A binder for this site faces a surface of mixed character. Edge strands expose backbone groups that want hydrogen-bonding partners, leucines and a methionine offer greasy patches, and a loop rich in glycine gives a side chain little to grip. Acidic residues are scattered among them, so charge matters as well as shape. The binder is an antibody Fv, a VH and a VL domain, and its target is a DUF2442 domain-containing protein from Bacillota. All structures and binding changes described here come from computational models judging predicted interfaces; none has been measured.

Target: MAKISYVATCADPEGGTLGTLLDIHFHNGQVLLLSLKSKQDDPDFLRLYRNGKLSFPETDGEGIYWRDGPRLSLSEVMEMARET

Starting template: VH: QVQLVQSGAEVKKPGSSVKVSCKASGGTFSNLAISWVRQAPGQGLEWMGWINAKYDVTNYAQKFQGRVIITADESSNTAYMELNSLKSEDTAVYYCAKYTIKIRTLDLNSDLEIKVIWGQGTMVTVSS VL: DIVLTQTPLSLPVSLGDQASISCRSSQSLLELNQSHDLHWYLQKPGQSPKLLIYKVSNRASGVPDRFSGSGSGTDFTLKISRVEAEDLGVYFCSQLLSSGIQTFGAGTKLELK

Residues are numbered sequentially along each chain, not by an antibody scheme. In the modelled starting complex, CDR-H3 of VH runs along target strand residues Q30 to L33, while CDR-L1 of VL pairs with target T9.

## VH I103W with VL S98Y

The first mutant combines I to W at position 103 of VH, in CDR-H3, with S to Y at position 98 of VL, in CDR-L3. It comes out far behind in the prediction, and the template stands. In the template, I103 packs against target L21 and S98 against target T20. The mutant has no reliable modelled pose, so its new contacts cannot be read. Both replacements add a large aromatic ring, and crowding is a plausible cause, but the pair does not show which one matters.

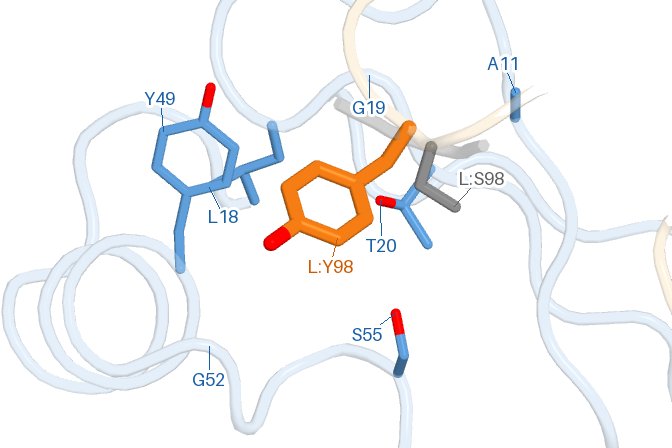
VL S98Y beside target residues A11, L18, G19, T20, Y49, G52 and S55, with the old side chain in gray, the new one in orange and the target in blue. Each close-up shows one of several predicted models, with close polar atoms joined by dashes; only those that persist from model to model count as bonds in the text.

## VH N31D with VH I103S

Two VH replacements come next: N to D at position 31, in CDR-H1, and I to S at position 103, in CDR-H3. Predicted affinity decreases, and the template is kept. D31 gains contacts where N31 only grazes target E14: it packs on G15 and hydrogen-bonds to the backbone of G16. S103, however, gives up the packing on target L21 and merely brushes L33. Contacts from D107 and N109 to target Q30 also disappear. The likely weakness is a small polar side chain replacing a greasy one beside leucine, though the two edits are not separated.

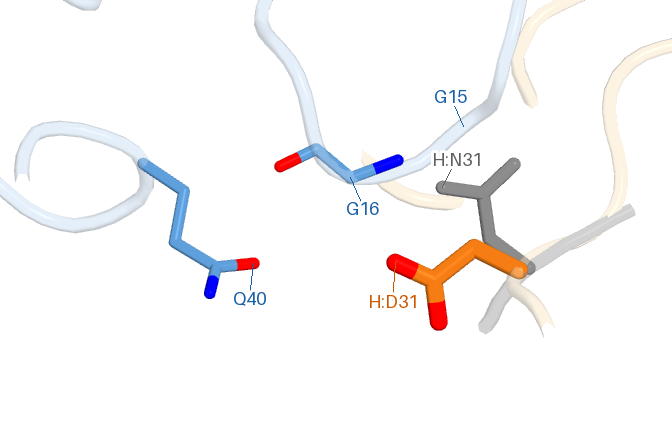
VH N31D near target residues G15, G16 and Q40, with the old binder laid onto the new pose.

## VH Y55H

This mutant carries one replacement, Y to H at position 55 of VH, in CDR-H2. It is predicted to be tolerated, with affinity essentially unchanged, so the template remains. Y55 makes only slight contact with target G16, T17 and Q40. H55 packs on L18, L46 and Y49, and its side chain hydrogen-bonds to the backbone of Q40. Elsewhere, VL Q34 loses its hydrogen bond to T9 and VL S35 its packing on D23. Local gains offset by losses in VL would fit a neutral result.

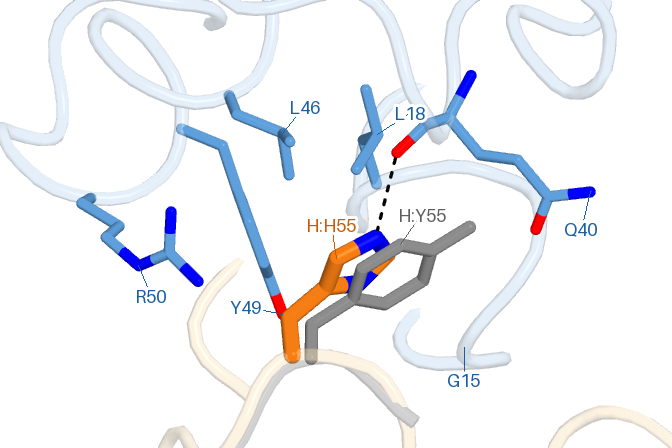
VH Y55H near target residues G15, L18, Q40, L46, Y49 and R50, with the old binder laid onto the new pose.

## VH W50E with VL S98N

Here W becomes E at position 50 of VH, in CDR-H2, and S becomes N at position 98 of VL, in CDR-L3. The pair is predicted to be strongly damaging, and the template is unchanged. W50 has only a light touch on target P13, while S98 packs on T20. No dependable pose is predicted for the mutant. Exchanging a large aromatic residue for a charged one near proline and acidic D12 and E14 is a reasonable suspect, but the contribution of N98 remains unknown.

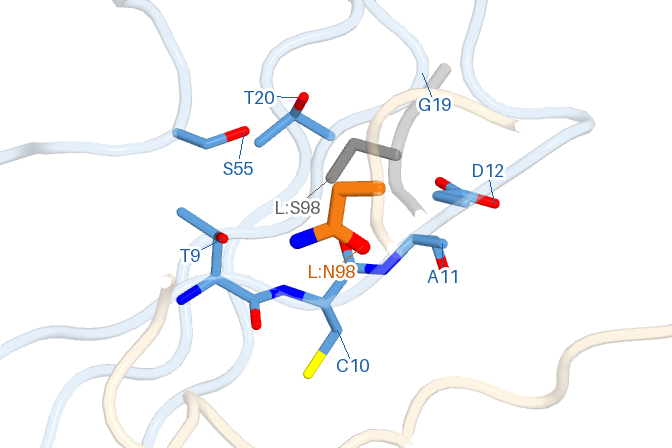
VL S98N near target residues T9, C10, A11, D12, G19, T20 and S55, with the mutant laid onto the template's pose.

## VH L112A

The replacement is L to A at position 112 of VH, late in CDR-H3. Predicted affinity stays about level, and the template is retained. L112 packs on target L33; the shorter A112 hardly reaches it. Meanwhile, VH Y55 gains a side-chain hydrogen bond to the backbone of Q40, which may help compensate. At this position, the model seems to ask little of the leucine's extra bulk.

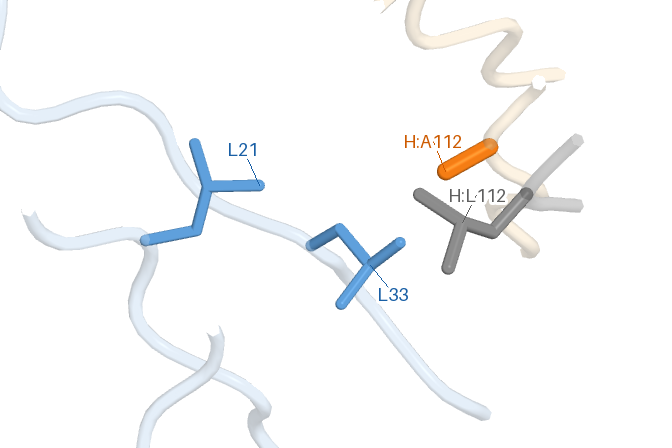
VH L112A beside target residues L21 and L33.

## VH Y55I with VH I103K

This mutant joins Y to I at position 55, in CDR-H2, to I to K at position 103, in CDR-H3, both in VH. It falls far behind in the prediction, leaving the template in place. Y55 lies lightly against target G16, T17 and Q40, and I103 packs on L21. The mutant's own interface cannot be modelled with confidence. Placing a charged lysine against a leucine is an unfavorable exchange and may contribute. I55 also removes an aromatic, polar side chain, so the blame cannot be assigned.

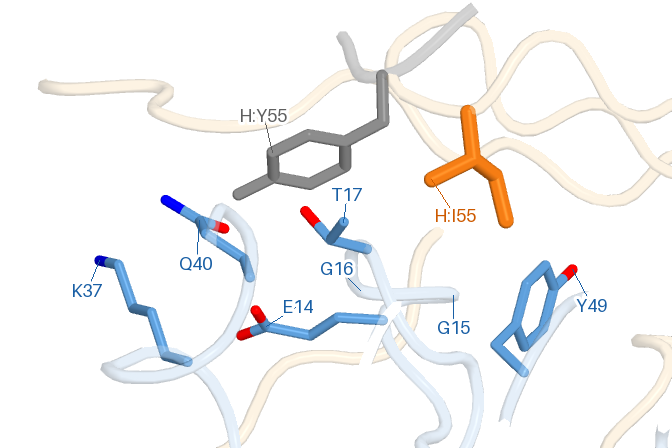
VH Y55I near target residues E14, G15, G16, T17, K37, Q40 and Y49.

## VH S110Q

At position 110 of VH, in CDR-H3, S is replaced by Q. The mutant is predicted to be damaging, and the template holds. S110 pairs backbone to backbone with target V31, hydrogen-bonds through its side chain to the backbone of L33, and packs on L32 and L33. Q110 keeps all of this except the packing on L32. The disturbance is wider: VH D107 loses its backbone hydrogen bond to Q30, VH L108 its packing on M78, and VL S35 its side-chain bond to the backbone of T9. The longer glutamine probably fits less neatly against the strand.

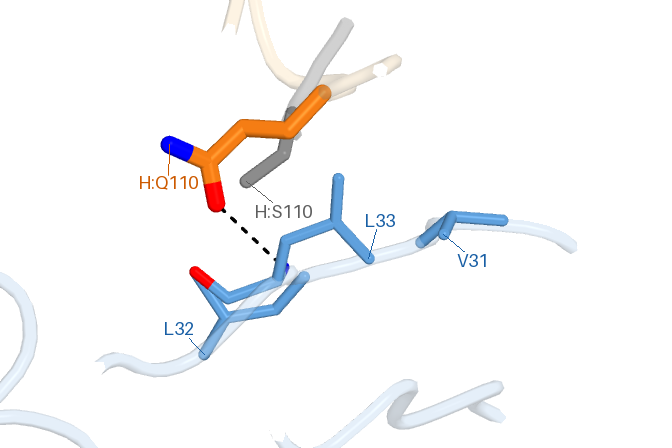
VH S110Q along target residues V31, L32 and L33.

## VH L108H

In CDR-H3 of VH, L gives way to H at position 108. The replacement is predicted to be tolerated, with no real change in affinity, and the template is not replaced. L108 packs on target M78; H108 packs on M78 and also on M1. VH N109 gains a side-chain hydrogen bond to the backbone of V31, while VH I101 loses its packing on D12. An aromatic ring can evidently stand in for leucine in this model, even a partly polar one.

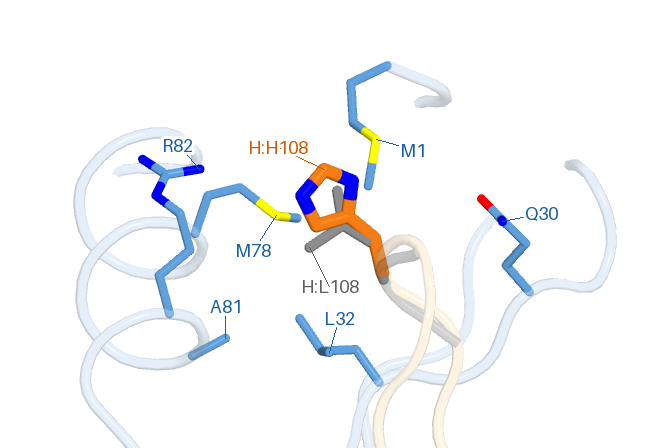
VH L108H near target residues M1, Q30, L32, M78, A81 and R82.

## VH W50Y with VL K55Y

Two tyrosines enter together: W to Y at position 50 of VH, in CDR-H2, and K to Y at position 55 of VL, in CDR-L2. The prediction puts this mutant far behind, so the template continues. Both original residues make only marginal contacts, W50 with target P13 and K55 with C10 and D23. No trustworthy pose emerges, and such slight contacts do not explain so large a drop. One possibility is the loss of lysine's positive charge near acidic D23, but the effects of the two edits remain entangled.

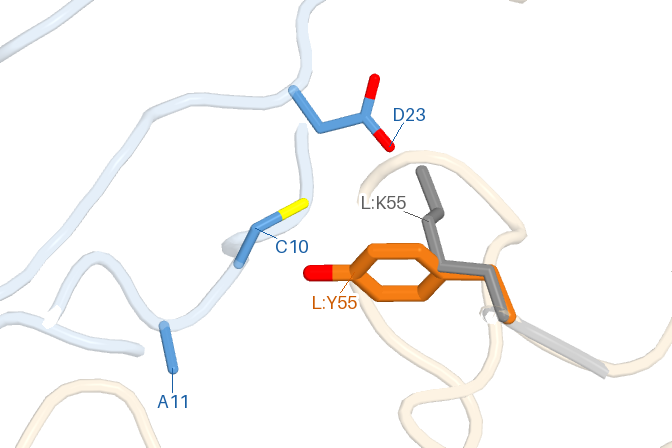
VL K55Y near target residues C10, A11 and D23, with the mutant laid onto the template's pose.

## VH L108F

Position 108 of VH, in CDR-H3, now changes from L to F. Predicted affinity is nearly the same, and the template stays. Where L108 packs on target M78, F108 packs on both M78 and A81. One hydrophobic side chain replaces another, which probably explains the tolerance; the added contact brings no clear predicted benefit.

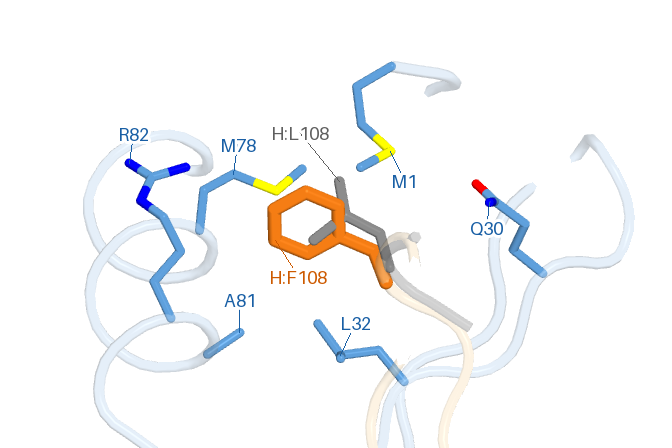
VH L108F near target residues M1, Q30, L32, M78, A81 and R82.

## VH S110E with VL S35A

This mutant pairs S to E at position 110 of VH, in CDR-H3, with S to A at position 35 of VL, in CDR-L1. Predicted affinity decreases sharply, and the template is kept. S110 bonds to the strand at V31 and L33. S35 pairs with T9 through its backbone, and its side chain hydrogen-bonds to the backbone of T9 and to D23. The mutant yields no firm pose. A longer, charged residue at 110 and a lost hydroxyl at 35 are both credible causes, and nothing here separates them.

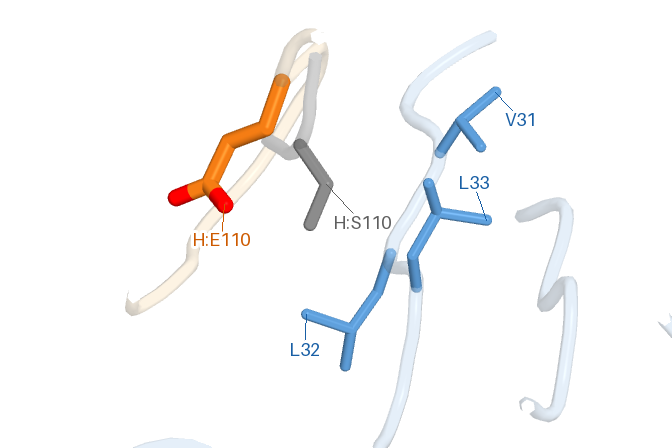
VH S110E along target residues V31, L32 and L33.

## VH L112Y with VL L96N

The replacements are L to Y at position 112 of VH, in CDR-H3, and L to N at position 96 of VL, in CDR-L3. Together they are predicted to be severely damaging, and the template is unaltered. L112 packs on target L33, and L96 on A11 and P13. The model offers no settled pose for the mutant. Polar N96 suits those nonpolar neighbors poorly, and Y112 adds bulk; either or both may be at fault.

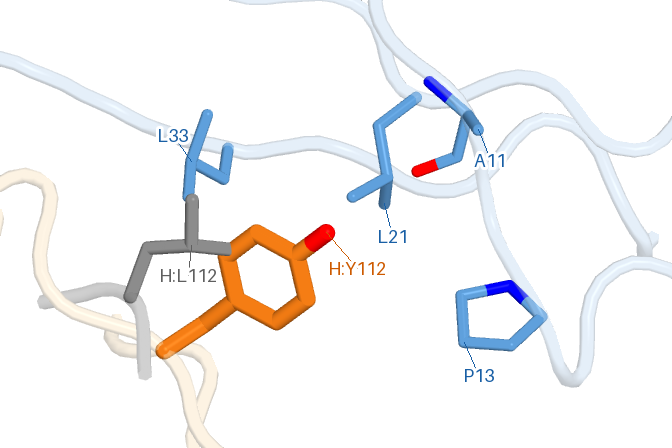
VH L112Y near target residues A11, P13, L21 and L33.

## VH N52D with VL S98L

N becomes D at position 52 of VH, in CDR-H2, while S becomes L at position 98 of VL, in CDR-L3. The mutant comes out far ahead in the prediction and becomes the new template. N52 has no steady target contact, but D52 packs on G15 and hydrogen-bonds to the backbone of G16. L98 exchanges S98's packing on T20 for packing on C10, A11 and S55. VH N31 and K54 also settle on G16, while VL loses some CDR-L1 contacts with T9, D23 and F56. A polar group for the glycine loop and a greasy one for C10 and A11 both make chemical sense, but their shares of the gain are unresolved.

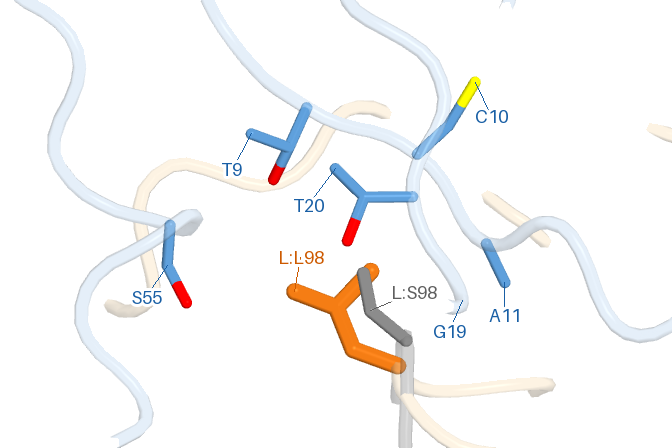
VL S98L near target residues T9, C10, A11, G19, T20 and S55.

## VH I101V

On the new template, I is replaced by V at position 101 of VH, in CDR-H3. The change is predicted to be tolerated, and the template does not move. I101 packs on target D12 and P13 and makes a backbone hydrogen bond to E14. V101 preserves all of these and packs on E14 too. Valine is only slightly smaller and equally nonpolar, which fits the near-identical result.

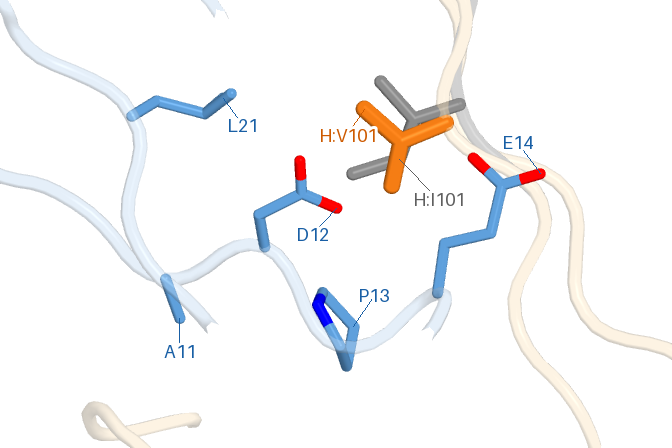
VH I101V near target residues A11, D12, P13, E14 and L21.

## VH K98Y

A single replacement, K to Y, falls at position 98 of VH, at the start of CDR-H3. It is predicted to be strongly damaging, and the template persists. K98 hydrogen-bonds through its side chain to the backbone of target E14; Y98 scarcely meets that residue. VH N31 also loses its packing on G15 and G16, and VH K54 its packing on Q40. Losing a positive charge beside an acidic residue probably contributes.

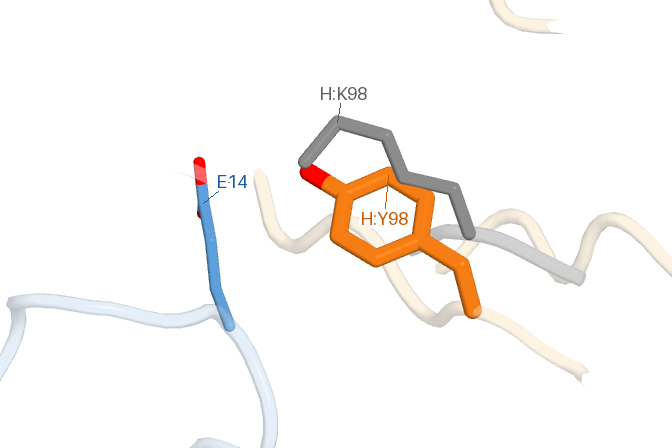
VH K98Y beside target residue E14.

## VH D52V with VH D107S

Two aspartates of VH are replaced: D to V at position 52, in CDR-H2, and D to S at position 107, in CDR-H3. Predicted affinity drops steeply, and the template remains. D52 packs on target G15 and hydrogen-bonds to the backbone of G16, whereas D107 has no steady contact in this template. The mutant lacks a clear pose. Valine cannot replace the side-chain hydrogen bond of D52, a likely reason, although S107 may also matter.

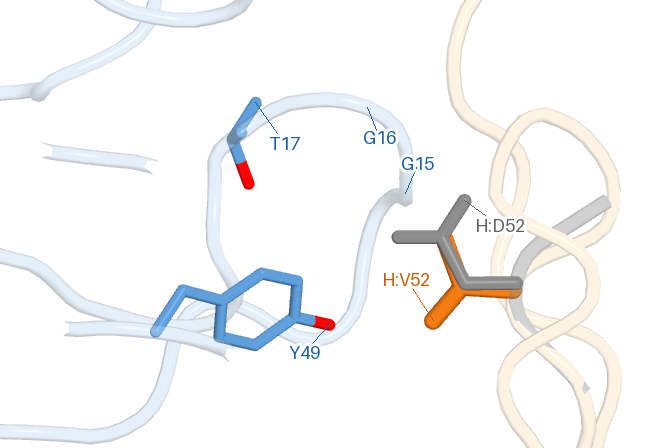
VH D52V near target residues G15, G16, T17 and Y49, with the mutant laid onto the template's pose.

## VL L98S with VL S99N

Both replacements lie in CDR-L3 of VL: L to S at position 98 and S to N at position 99. The pair is predicted to be neutral, so the template keeps L98 and S99. L98 packs on target C10, A11 and S55; S98 instead hydrogen-bonds to S55. N99 packs on Y49 and pairs backbone to backbone with G19, where S99 makes only light contact. Polar contacts may be compensating for lost greasy ones, which leaves the separate value of L98 uncertain.

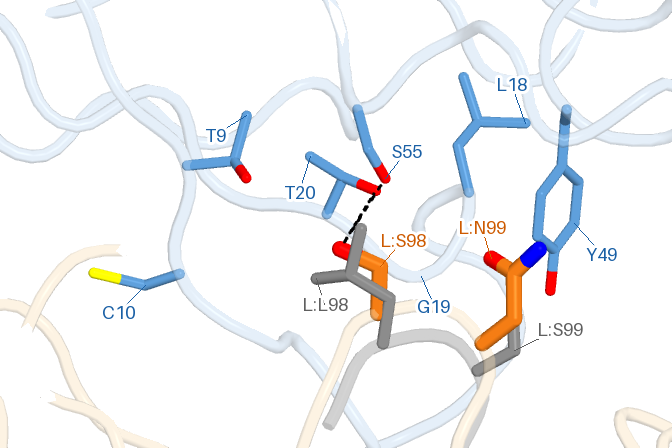
VL L98S and S99N near target residues T9, C10, L18, G19, T20, Y49 and S55.

## VH Y55H on the current template

The replacement of Y by H at position 55 of VH, in CDR-H2, is made again, now alongside D52 and L98. This time it is predicted to be advantageous, by a plain margin, and the mutant becomes the template. Y55 hydrogen-bonds to the backbone of target G16 and Q40 and packs on G16, L18, L46 and Y49. H55 keeps the side-chain bond to Q40 and the packing on L46 and Y49, and adds a backbone hydrogen bond to R50. VH W50 now packs on P13 and hydrogen-bonds to its backbone, while D52 shifts from the glycines to a hydrogen bond with Y49. The smaller ring may allow this rearrangement, but the contacts do not prove it.

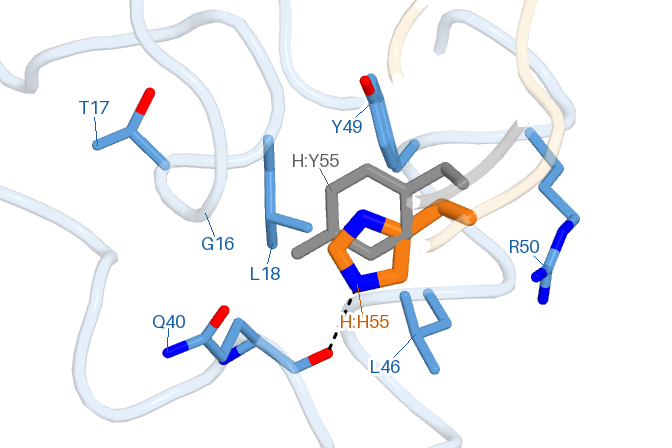
VH Y55H near target residues G16, T17, L18, Q40, L46, Y49 and R50.

## What this target wants from a binder

The best design overall carries N52D and Y55H in VH and S98L in VL, and its predicted affinity is far above that of the starting design.

Final design: VH: QVQLVQSGAEVKKPGSSVKVSCKASGGTFSNLAISWVRQAPGQGLEWMGWIDAKHDVTNYAQKFQGRVIITADESSNTAYMELNSLKSEDTAVYYCAKYTIKIRTLDLNSDLEIKVIWGQGTMVTVSS VL: DIVLTQTPLSLPVSLGDQASISCRSSQSLLELNQSHDLHWYLQKPGQSPKLLIYKVSNRASGVPDRFSGSGSGTDFTLKISRVEAEDLGVYFCSQLLLSGIQTFGAGTKLELK

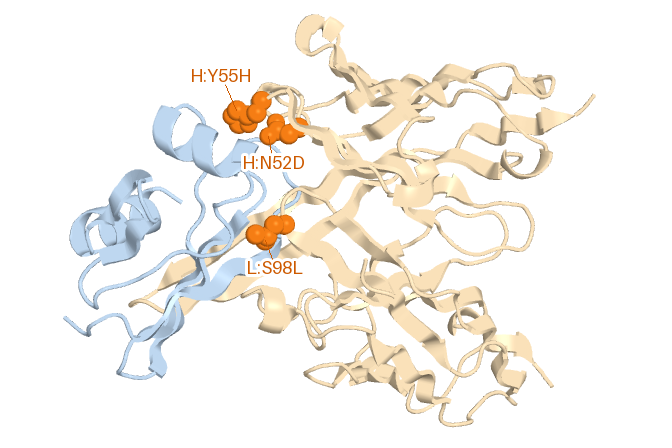
The whole final complex, with the target in pale blue, the binder in pale orange and the side chains that differ from the start as orange spheres.

The predictions favor a polar, hydrogen-bonding CDR-H2 against the loop and helix around target G15, G16, Q40 and Y49. D52 and H55 serve there, with K54 forming a modelled salt bridge to D41. The benefit of H55 depends on context, since the same replacement is neutral in the starting template. Nonpolar V52 and I55 appear only in damaging pairs, so the case against each is suggestive.

In CDR-H3, the predictions favor a small polar residue at 110, where S110 meets the strand at V31 to L33; glutamine alone is damaging there. Nonpolar I103 suits L21, and tryptophan, serine and lysine all accompany losses, though never alone. Position 108 accepts leucine, phenylalanine or histidine near M78, position 101 accepts valine, and position 112 accepts alanine. K98 is worth keeping, as tyrosine alone is strongly damaging, although its bond to E14 is not among the steady contacts of the final model.

In VL, the backbones of N33 and S35 pair with T9, and L96 gives A11 and P13 a nonpolar partner. L98 adds greasy contact with C10 and A11, but serine there, with N99 beside it, is predicted to do about as well. The safest course is to avoid polar or charged side chains against the leucines, and extra bulk along the strand.